Fitting a helical minibinder to an acidic face of archease

A surface that mixes carboxylates with exposed nonpolar side chains poses a double problem: a binder must cover the greasy parts while leaving the charges with water or a suitable partner. This site on a bacterial archease domain-containing protein is such a surface, with a glutamate-rich helix flanked by strands and a loop bearing a tyrosine.

Target sequence: MQRYEVLAHTADTGILAHGASLAEAFENAAFGMFDLVFDLSGVTGAEECRVEVEAETLEELLVAWLSVLLAEAEIRGLALARFAVEGPAGGRLLGTGWGGPSAGLELRGPPVKAVTYHDLAVDQVPGGWQARVIFDV

Starting minibinder, 84 residues: GLNLPGEALREIEEKFRMIRGWAEVDPEFAQQAYKTALEFLDDAEENGITDPEEVLRRFRRLVDKFERTYESLRRYKEELRRRQ

Predicted starting complex, target first:
């Protein structure tokens, strides 16, 4: 199973992330968010971003996770390429992203300006979980 | 420390006031945005950003990201309410 798919049927840029677990789907959503923008193949993972978020639903947790991670990475000038999520459970998520400087990386697409709530979904499916998210680019 | 001009400090205060107002729709989202923006300002010197204009420019971009997400959140919450 691919970590994520680009949503080819929308005018917006979006992804459908896959995971055998809920945490893995959230990790792969974060990976897709950065992979859409940067060629991550040379990123070493020496820099770390830690994120803790709370929300009432899995969908809201997903947006909170991605939004805070995106903001933290931008203010530090990082492209993140590896992720670990604890939870999501009980309305809480503790996550970590690892990466390196974004300056000088080859670009694969336009920057993500924001994570949106458009067509947002977190679903359990046969064999695991899916997370759909649309980005403002 | 950062020495920001009074107009910049007023703009920063206005943005934090706006973010706090988002709690009317979603208190957790508002709190997360507020914390992230505050951490940026606290960490600006540590990240090598000492130019007040650069600090303000980056702060605006960070807040704009959350504001765009907030606008989609507001519409999403309104739609959920209509579907009861």
């Amino acid at each position: 199973m691919q970590r994520y798919e680009v949503l080819a049927h929308t005018a917006d840029t979006g992804i459908l992330a896959h995971g055998a677990s809920l945490a893995e789907a959230f990790e792969n959503a974060a990976f897709g968010m950065f992979d859409l923008v940067f060629d991550l193949s040379g990123v070493t993972g020496a820099e770390e971003c830690r994120v803790e978020v709370e929300a009432e639903t899995l969908e809201e947790l997903l947006v909170a996770w991605l939004s805070v991670l995106l903001a933290e990475a931008e203010i530090r000038g990082l492209a993140l390429a590896r992720f670990a999520v604890e939870g999501p459970a009980g309305g809480r998520l503790l996550g970590t992203g690892w990466g390196g400087p974004s300056a000088g990386l080859e670009l694969r697409g336009p920057p993500v300006k924001a994570v949106t709530y458009h067509d947002l979904a977190v679903d359990q499916v046969p064999g695991g979980w899916q997370a759909r998210v649309i980005f403002d680019v | 420390g950062l020495n920001l001009p009074g107009e910049a400090l007023r703009e920063i205060e206005e943005k934090f006031r706006m973010i706090r107002g988002w709690a009317e729709v979603d208190p957790e989202f508002a709190q997360q945005a507020y914390k992230t923006a505050l951490e940026f300002l606290d960490d600006a010197e540590e990240n090598g950003i000492t130019d007040p204009e650069e600090v303000l420019r980056r702060f605006r971009r960070l807040v704009d990201k959350f504001e765009r997400t907030y606008e989609s959140l507001r519409r999403y919450k309104e739609e959920l309410r209509r579907r009861q």

The binder faced the site with its second and third helices, and each design altered the best sequence so far, called the working design. All structures were modeled, and every verdict on binding is a prediction from those models, not a measurement.

1. K65R/T69W altered the third helix. Binder K65 had touched target L70, paired with E74 and hydrogen-bonded to the V112 and K113 backbone, while binder T69 had bonded to the target's V115 backbone. Predicted affinity was lower. R65 kept the salt bridge but lost the K113 bond, and W69 left V115 to lie against the target helix. Losing backbone bonds may have outweighed the added packing.

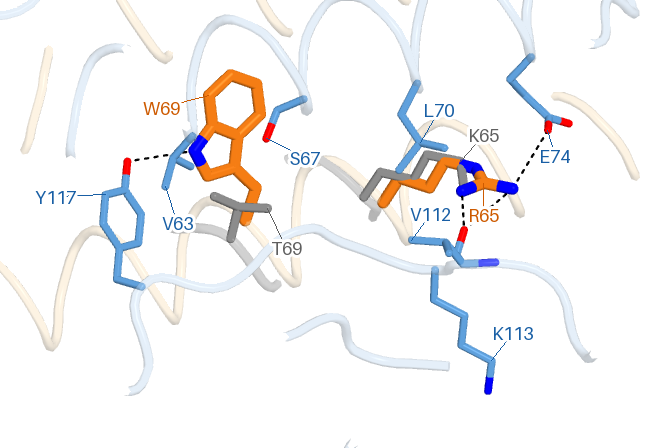
K65R/T69W near target L70, E74, K113 and Y117, with old side chains gray, new ones orange and target residues blue. Only one of the repeated predictions is pictured each time, with dashes for its possible hydrogen bonds; the description keeps to bonds found in a majority of the models.

2. Q32L/F66I replaced a glutamine that touched target V53 and bonded to the E54 backbone, and a phenylalanine resting on target S67, V68 and A71. The calculation strongly disfavored the pair. No reliable binding geometry emerged, so the cost of losing either the bond or the ring could only be guessed.

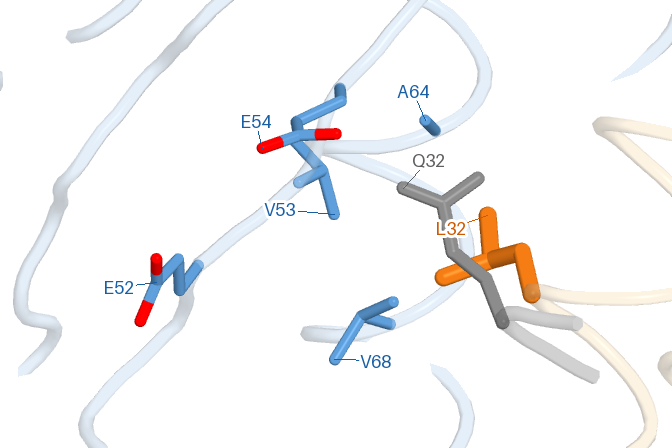
Q32L beside target V53, E54 and V68.

3. Q32M/L73W changed the same glutamine, along with a leucine lying against target Y117. The design was disfavored. M32 turned toward target A64 and V68, while W73 still met Y117. Giving up the hydrogen bond to the target strand was a plausible cost.

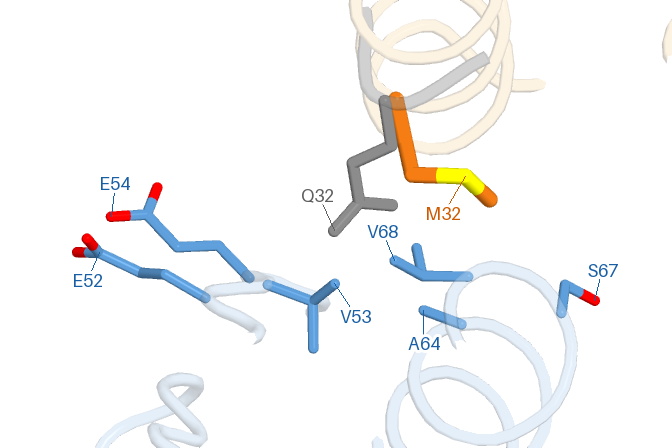
Q32M among target V53, E54, A64 and V68.

4. T36W/R61H enlarged a threonine that grazed target V68, A71 and E72, and replaced an arginine paired with target E74. Predicted affinity fell. W36 reached target V51, V68 and E72, and H61 hydrogen-bonded to E74. Binder F66 lost its contact with V68, suggesting that the indole crowded it.

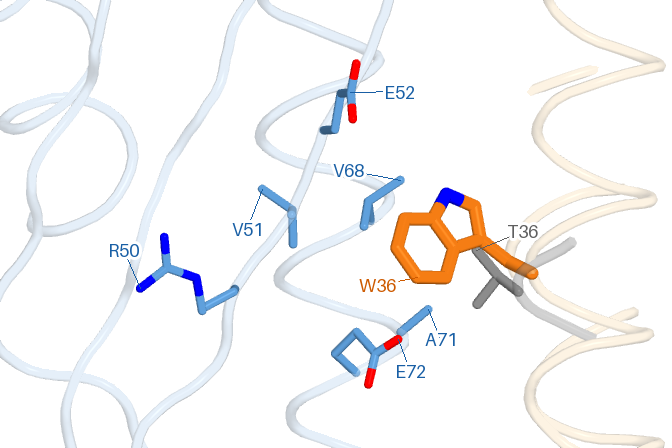
T36W near target V51, V68 and E72.

5. F66I/R75P removed the ring on the target helix and an arginine that only brushed target H118. Predicted affinity was far lower, and the binder could not be placed with confidence. Proline may have disrupted the third helix, although loss of the ring could also have been responsible.

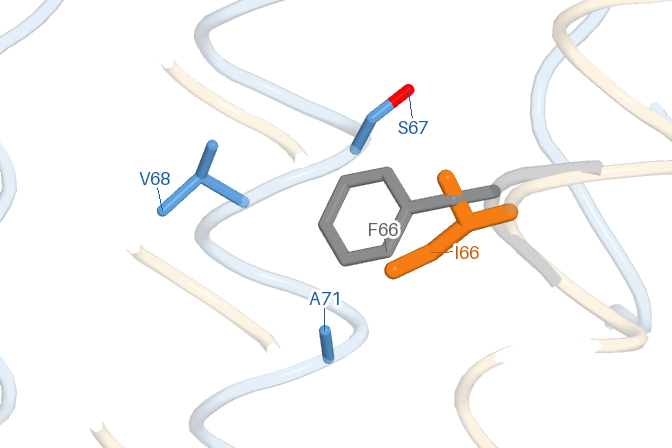
F66I, laid onto the earlier design's pose, beside target S67, V68 and A71.

6. R61A/L62I changed the arginine paired with target E74 and the leucine touching target I75. The calculation favored this version, which became the working design. A61 scarcely reached E74, and I62 stayed on I75. These contacts did not explain the gain.

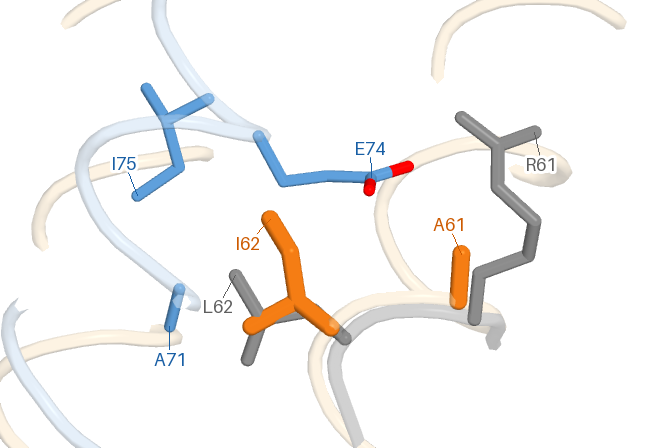
R61A/L62I facing target A71, E74 and I75.

7. E39H/T69W replaced a glutamate close to the like-charged target E72 and the threonine bonded to target V115. This design was heavily disfavored and gave no trustworthy model of the complex. Tryptophan may again have cost a backbone bond, but its effect could not be separated from the histidine's.

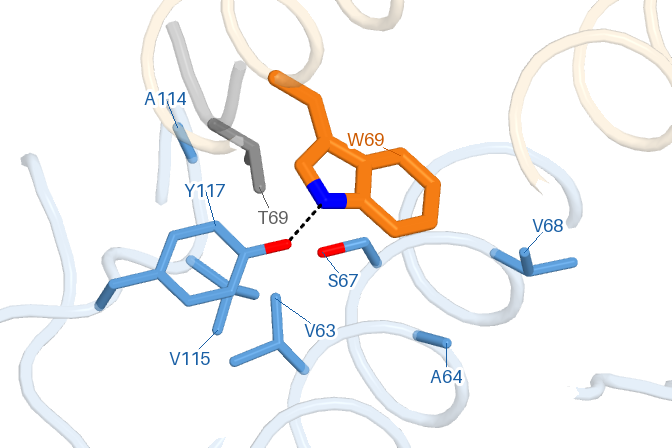
T69W among target S67, V115 and Y117.

8. E39G/K65M removed that same glutamate and the lysine that engaged target L70, E74 and the V112 backbone. Predicted affinity rose, and both changes were carried forward. G39 made no lasting contact, while M65 lay across target L70, A71 and E74. Relief of charge repulsion could have helped, as could methionine, which is cheaper than lysine to withdraw from water.

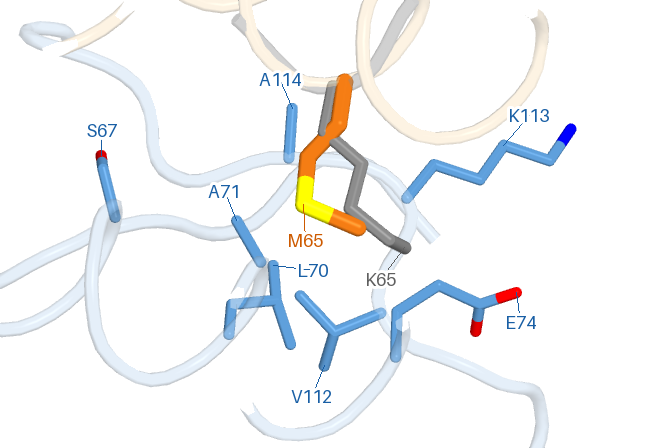
K65M beside target L70, A71 and E74.

9. T36V/Y76S changed the lightly engaged threonine near target V68 and a tyrosine resting against target E60 and Y117. Predicted affinity dropped sharply. V36 settled on V68, but S76 hardly reached Y117, and binder S72 lost its packing there too. Uncovering the target's tyrosine seemed the likelier cause.

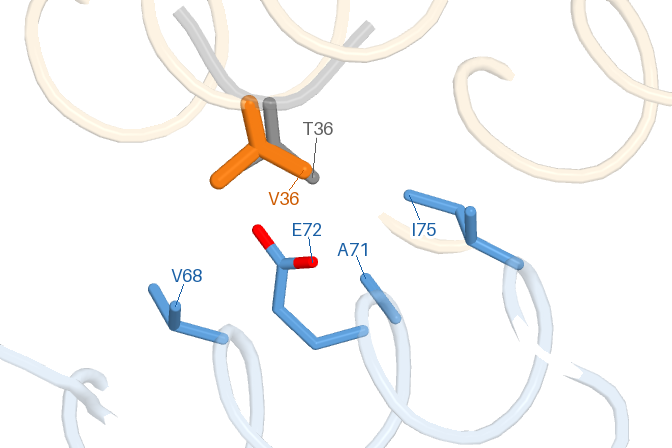
T36V near target V68, A71, E72 and I75.

10. T69W/L73W enlarged the threonine bonded to target V115 and the leucine touching target Y117. The calculation disfavored the result. Both indoles met Y117, and W69 hydrogen-bonded to it and spread over target V63, A64 and S67. As in the first design, these contacts apparently did not repay the lost V115 bond.

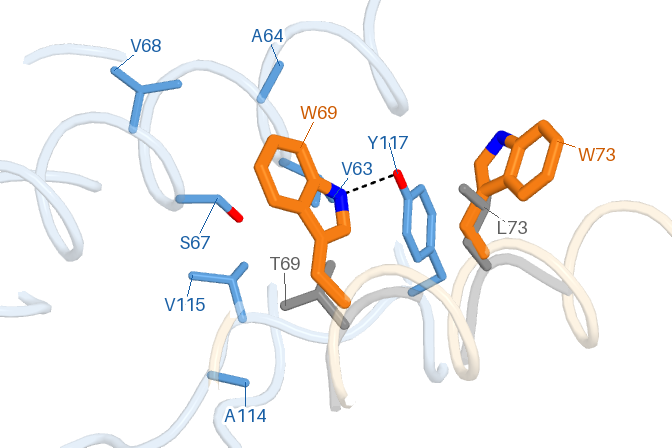
T69W/L73W with target V63, A64, S67, V115 and Y117.

11. L73V/K77Y shortened the leucine on target Y117 and replaced a lysine paired with target E60. Much lower predicted affinity followed. V73 still touched Y117 and Y77 hydrogen-bonded to E60, but binder T69 lost contact with Y117. Looser packing around that ring, or a poor fit for the new tyrosine, may have contributed.

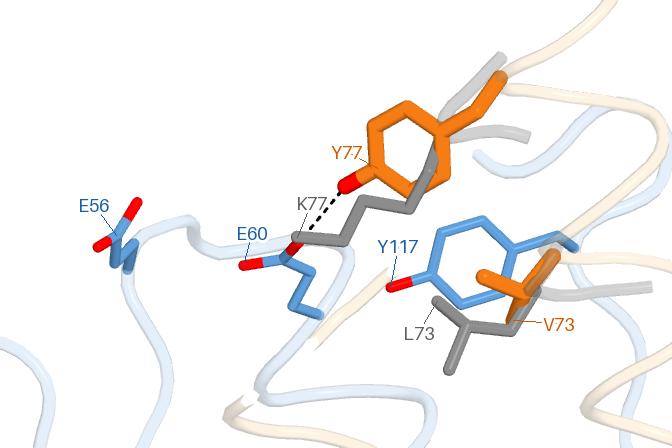
L73V/K77Y near target E56, E60 and Y117.

12. I62L/R68L restored leucine beside target I75 and replaced an arginine that touched target K113 and A114 and paired with D136. Predicted affinity was essentially unchanged, so the working design stood. L62 met target A71 and I75, while L68 kept only A114. Losing the salt bridge may have been offset by relieving repulsion from K113.

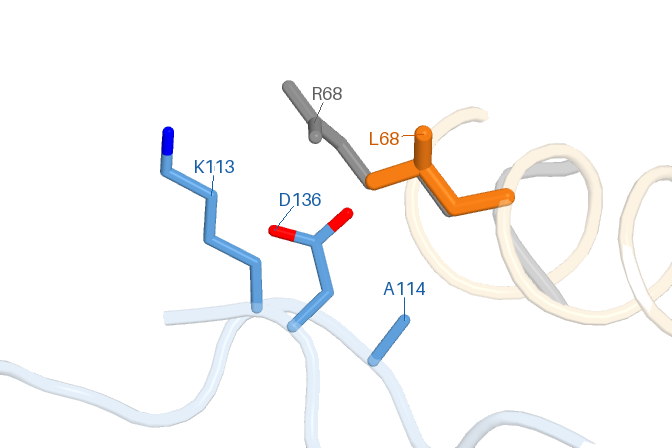
R68L beside target K113, A114 and D136.

13. T69V/L73V put valines in place of the threonine bonded to target V115 and the leucine on target Y117. The design was strongly disfavored, with no dependable placement of the binder. Valine resembles threonine in shape but lacks its hydroxyl, which hinted that the hydrogen bond mattered. However, L73V had also appeared in another large predicted loss.

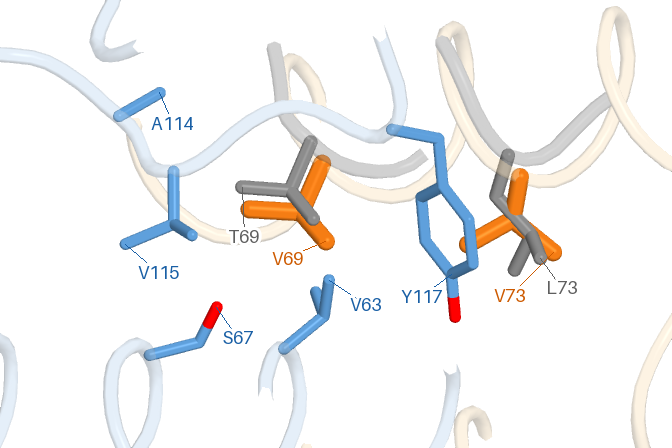
T69V/L73V near target S67, V115 and Y117.

14. E28K/K77N reversed a charge in glancing contact with target E54 and removed the lysine paired with target E60. The calculation showed no clear preference, and neither change was kept. K28 lay against E54 and paired with target E56, whereas N77 had no stable partner. One salt bridge may simply have replaced another.

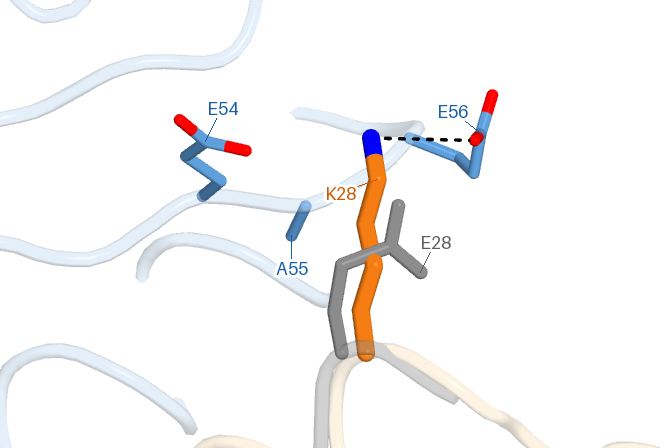
E28K beside target E54, A55 and E56.

15. F40I/R58E changed a phenylalanine on target I75 and an arginine bonded to the backbone of target E74 and I75. Predicted affinity was far lower. I40 still touched I75, but E58 lost the backbone bonds and brought a negative charge near E74. That repulsion was a likely contributor, though the ring's removal was not tested alone.

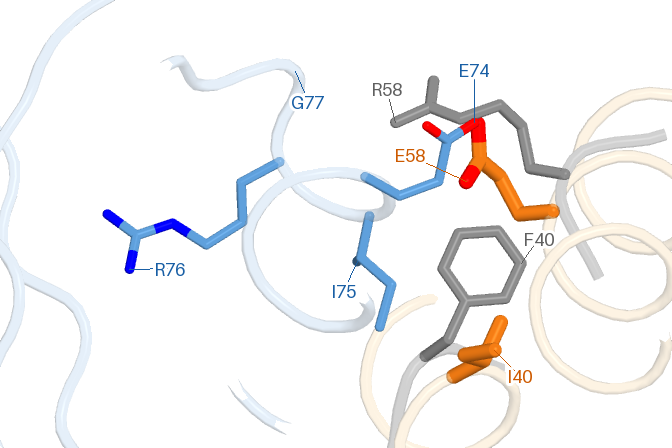
F40I/R58E around target E74, I75 and R76.

16. D43Y/A61R changed two residues that had no persistent contact with the target. Predicted affinity was higher, and both changes entered the working design. Y43 covered target I75 and R76, and R61 regained its salt bridge with target E74. Added packing, one less carboxylate and the restored ion pair could each have helped.

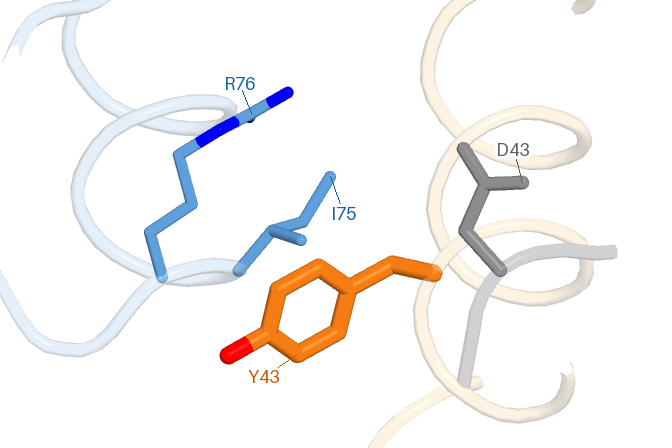
D43Y beside target I75 and R76.

Design 16 was the best overall, with far higher predicted affinity than the start and a confidently modeled interface. It carried E39G/D43Y/L62I/K65M, position 61 having returned to arginine.

Final sequence: GLNLPGEALREIEEKFRMIRGWAEVDPEFAQQAYKTALGFLDYAEENGITDPEEVLRRFRRIVDMFERTYESLRRYKEELRRRQ

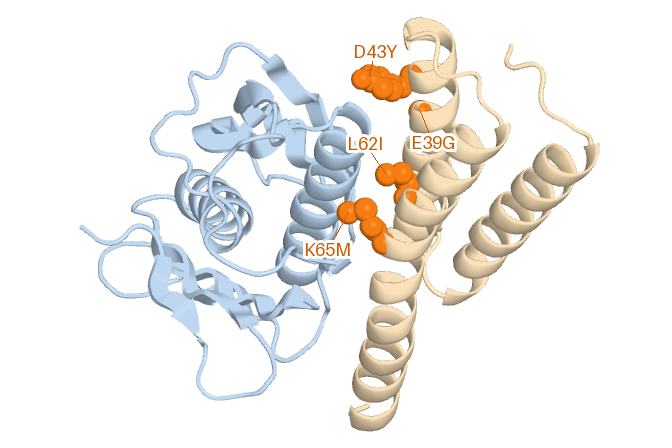
The final complex, with the target pale blue, the binder pale orange and side chains that differ from the start as orange spheres.

Because changes came in pairs, the preferences of single positions remained inferences. Along the target helix, the predictions favored nonpolar and aromatic cover: binder M65 and F66 around target A71, and binder F40, Y43 and I62 around target I75. At the target loop, they favored a small hydrogen-bonding threonine at binder position 69 for the target's V115 backbone, with binder S72, L73 and Y76 surrounding target Y117. Binder Q32 and R58 supplied further hydrogen bonds to the target backbone.

Individual salt bridges appeared more negotiable, since those from binder positions 61, 65, 68 and 77 were each removed in a design with similar or higher predicted affinity. The calculation favored avoiding acidic side chains near target E72 and E74, tryptophan at binder positions 36, 69 and 73, smaller residues at 66, 73 and 76, and proline within the third helix.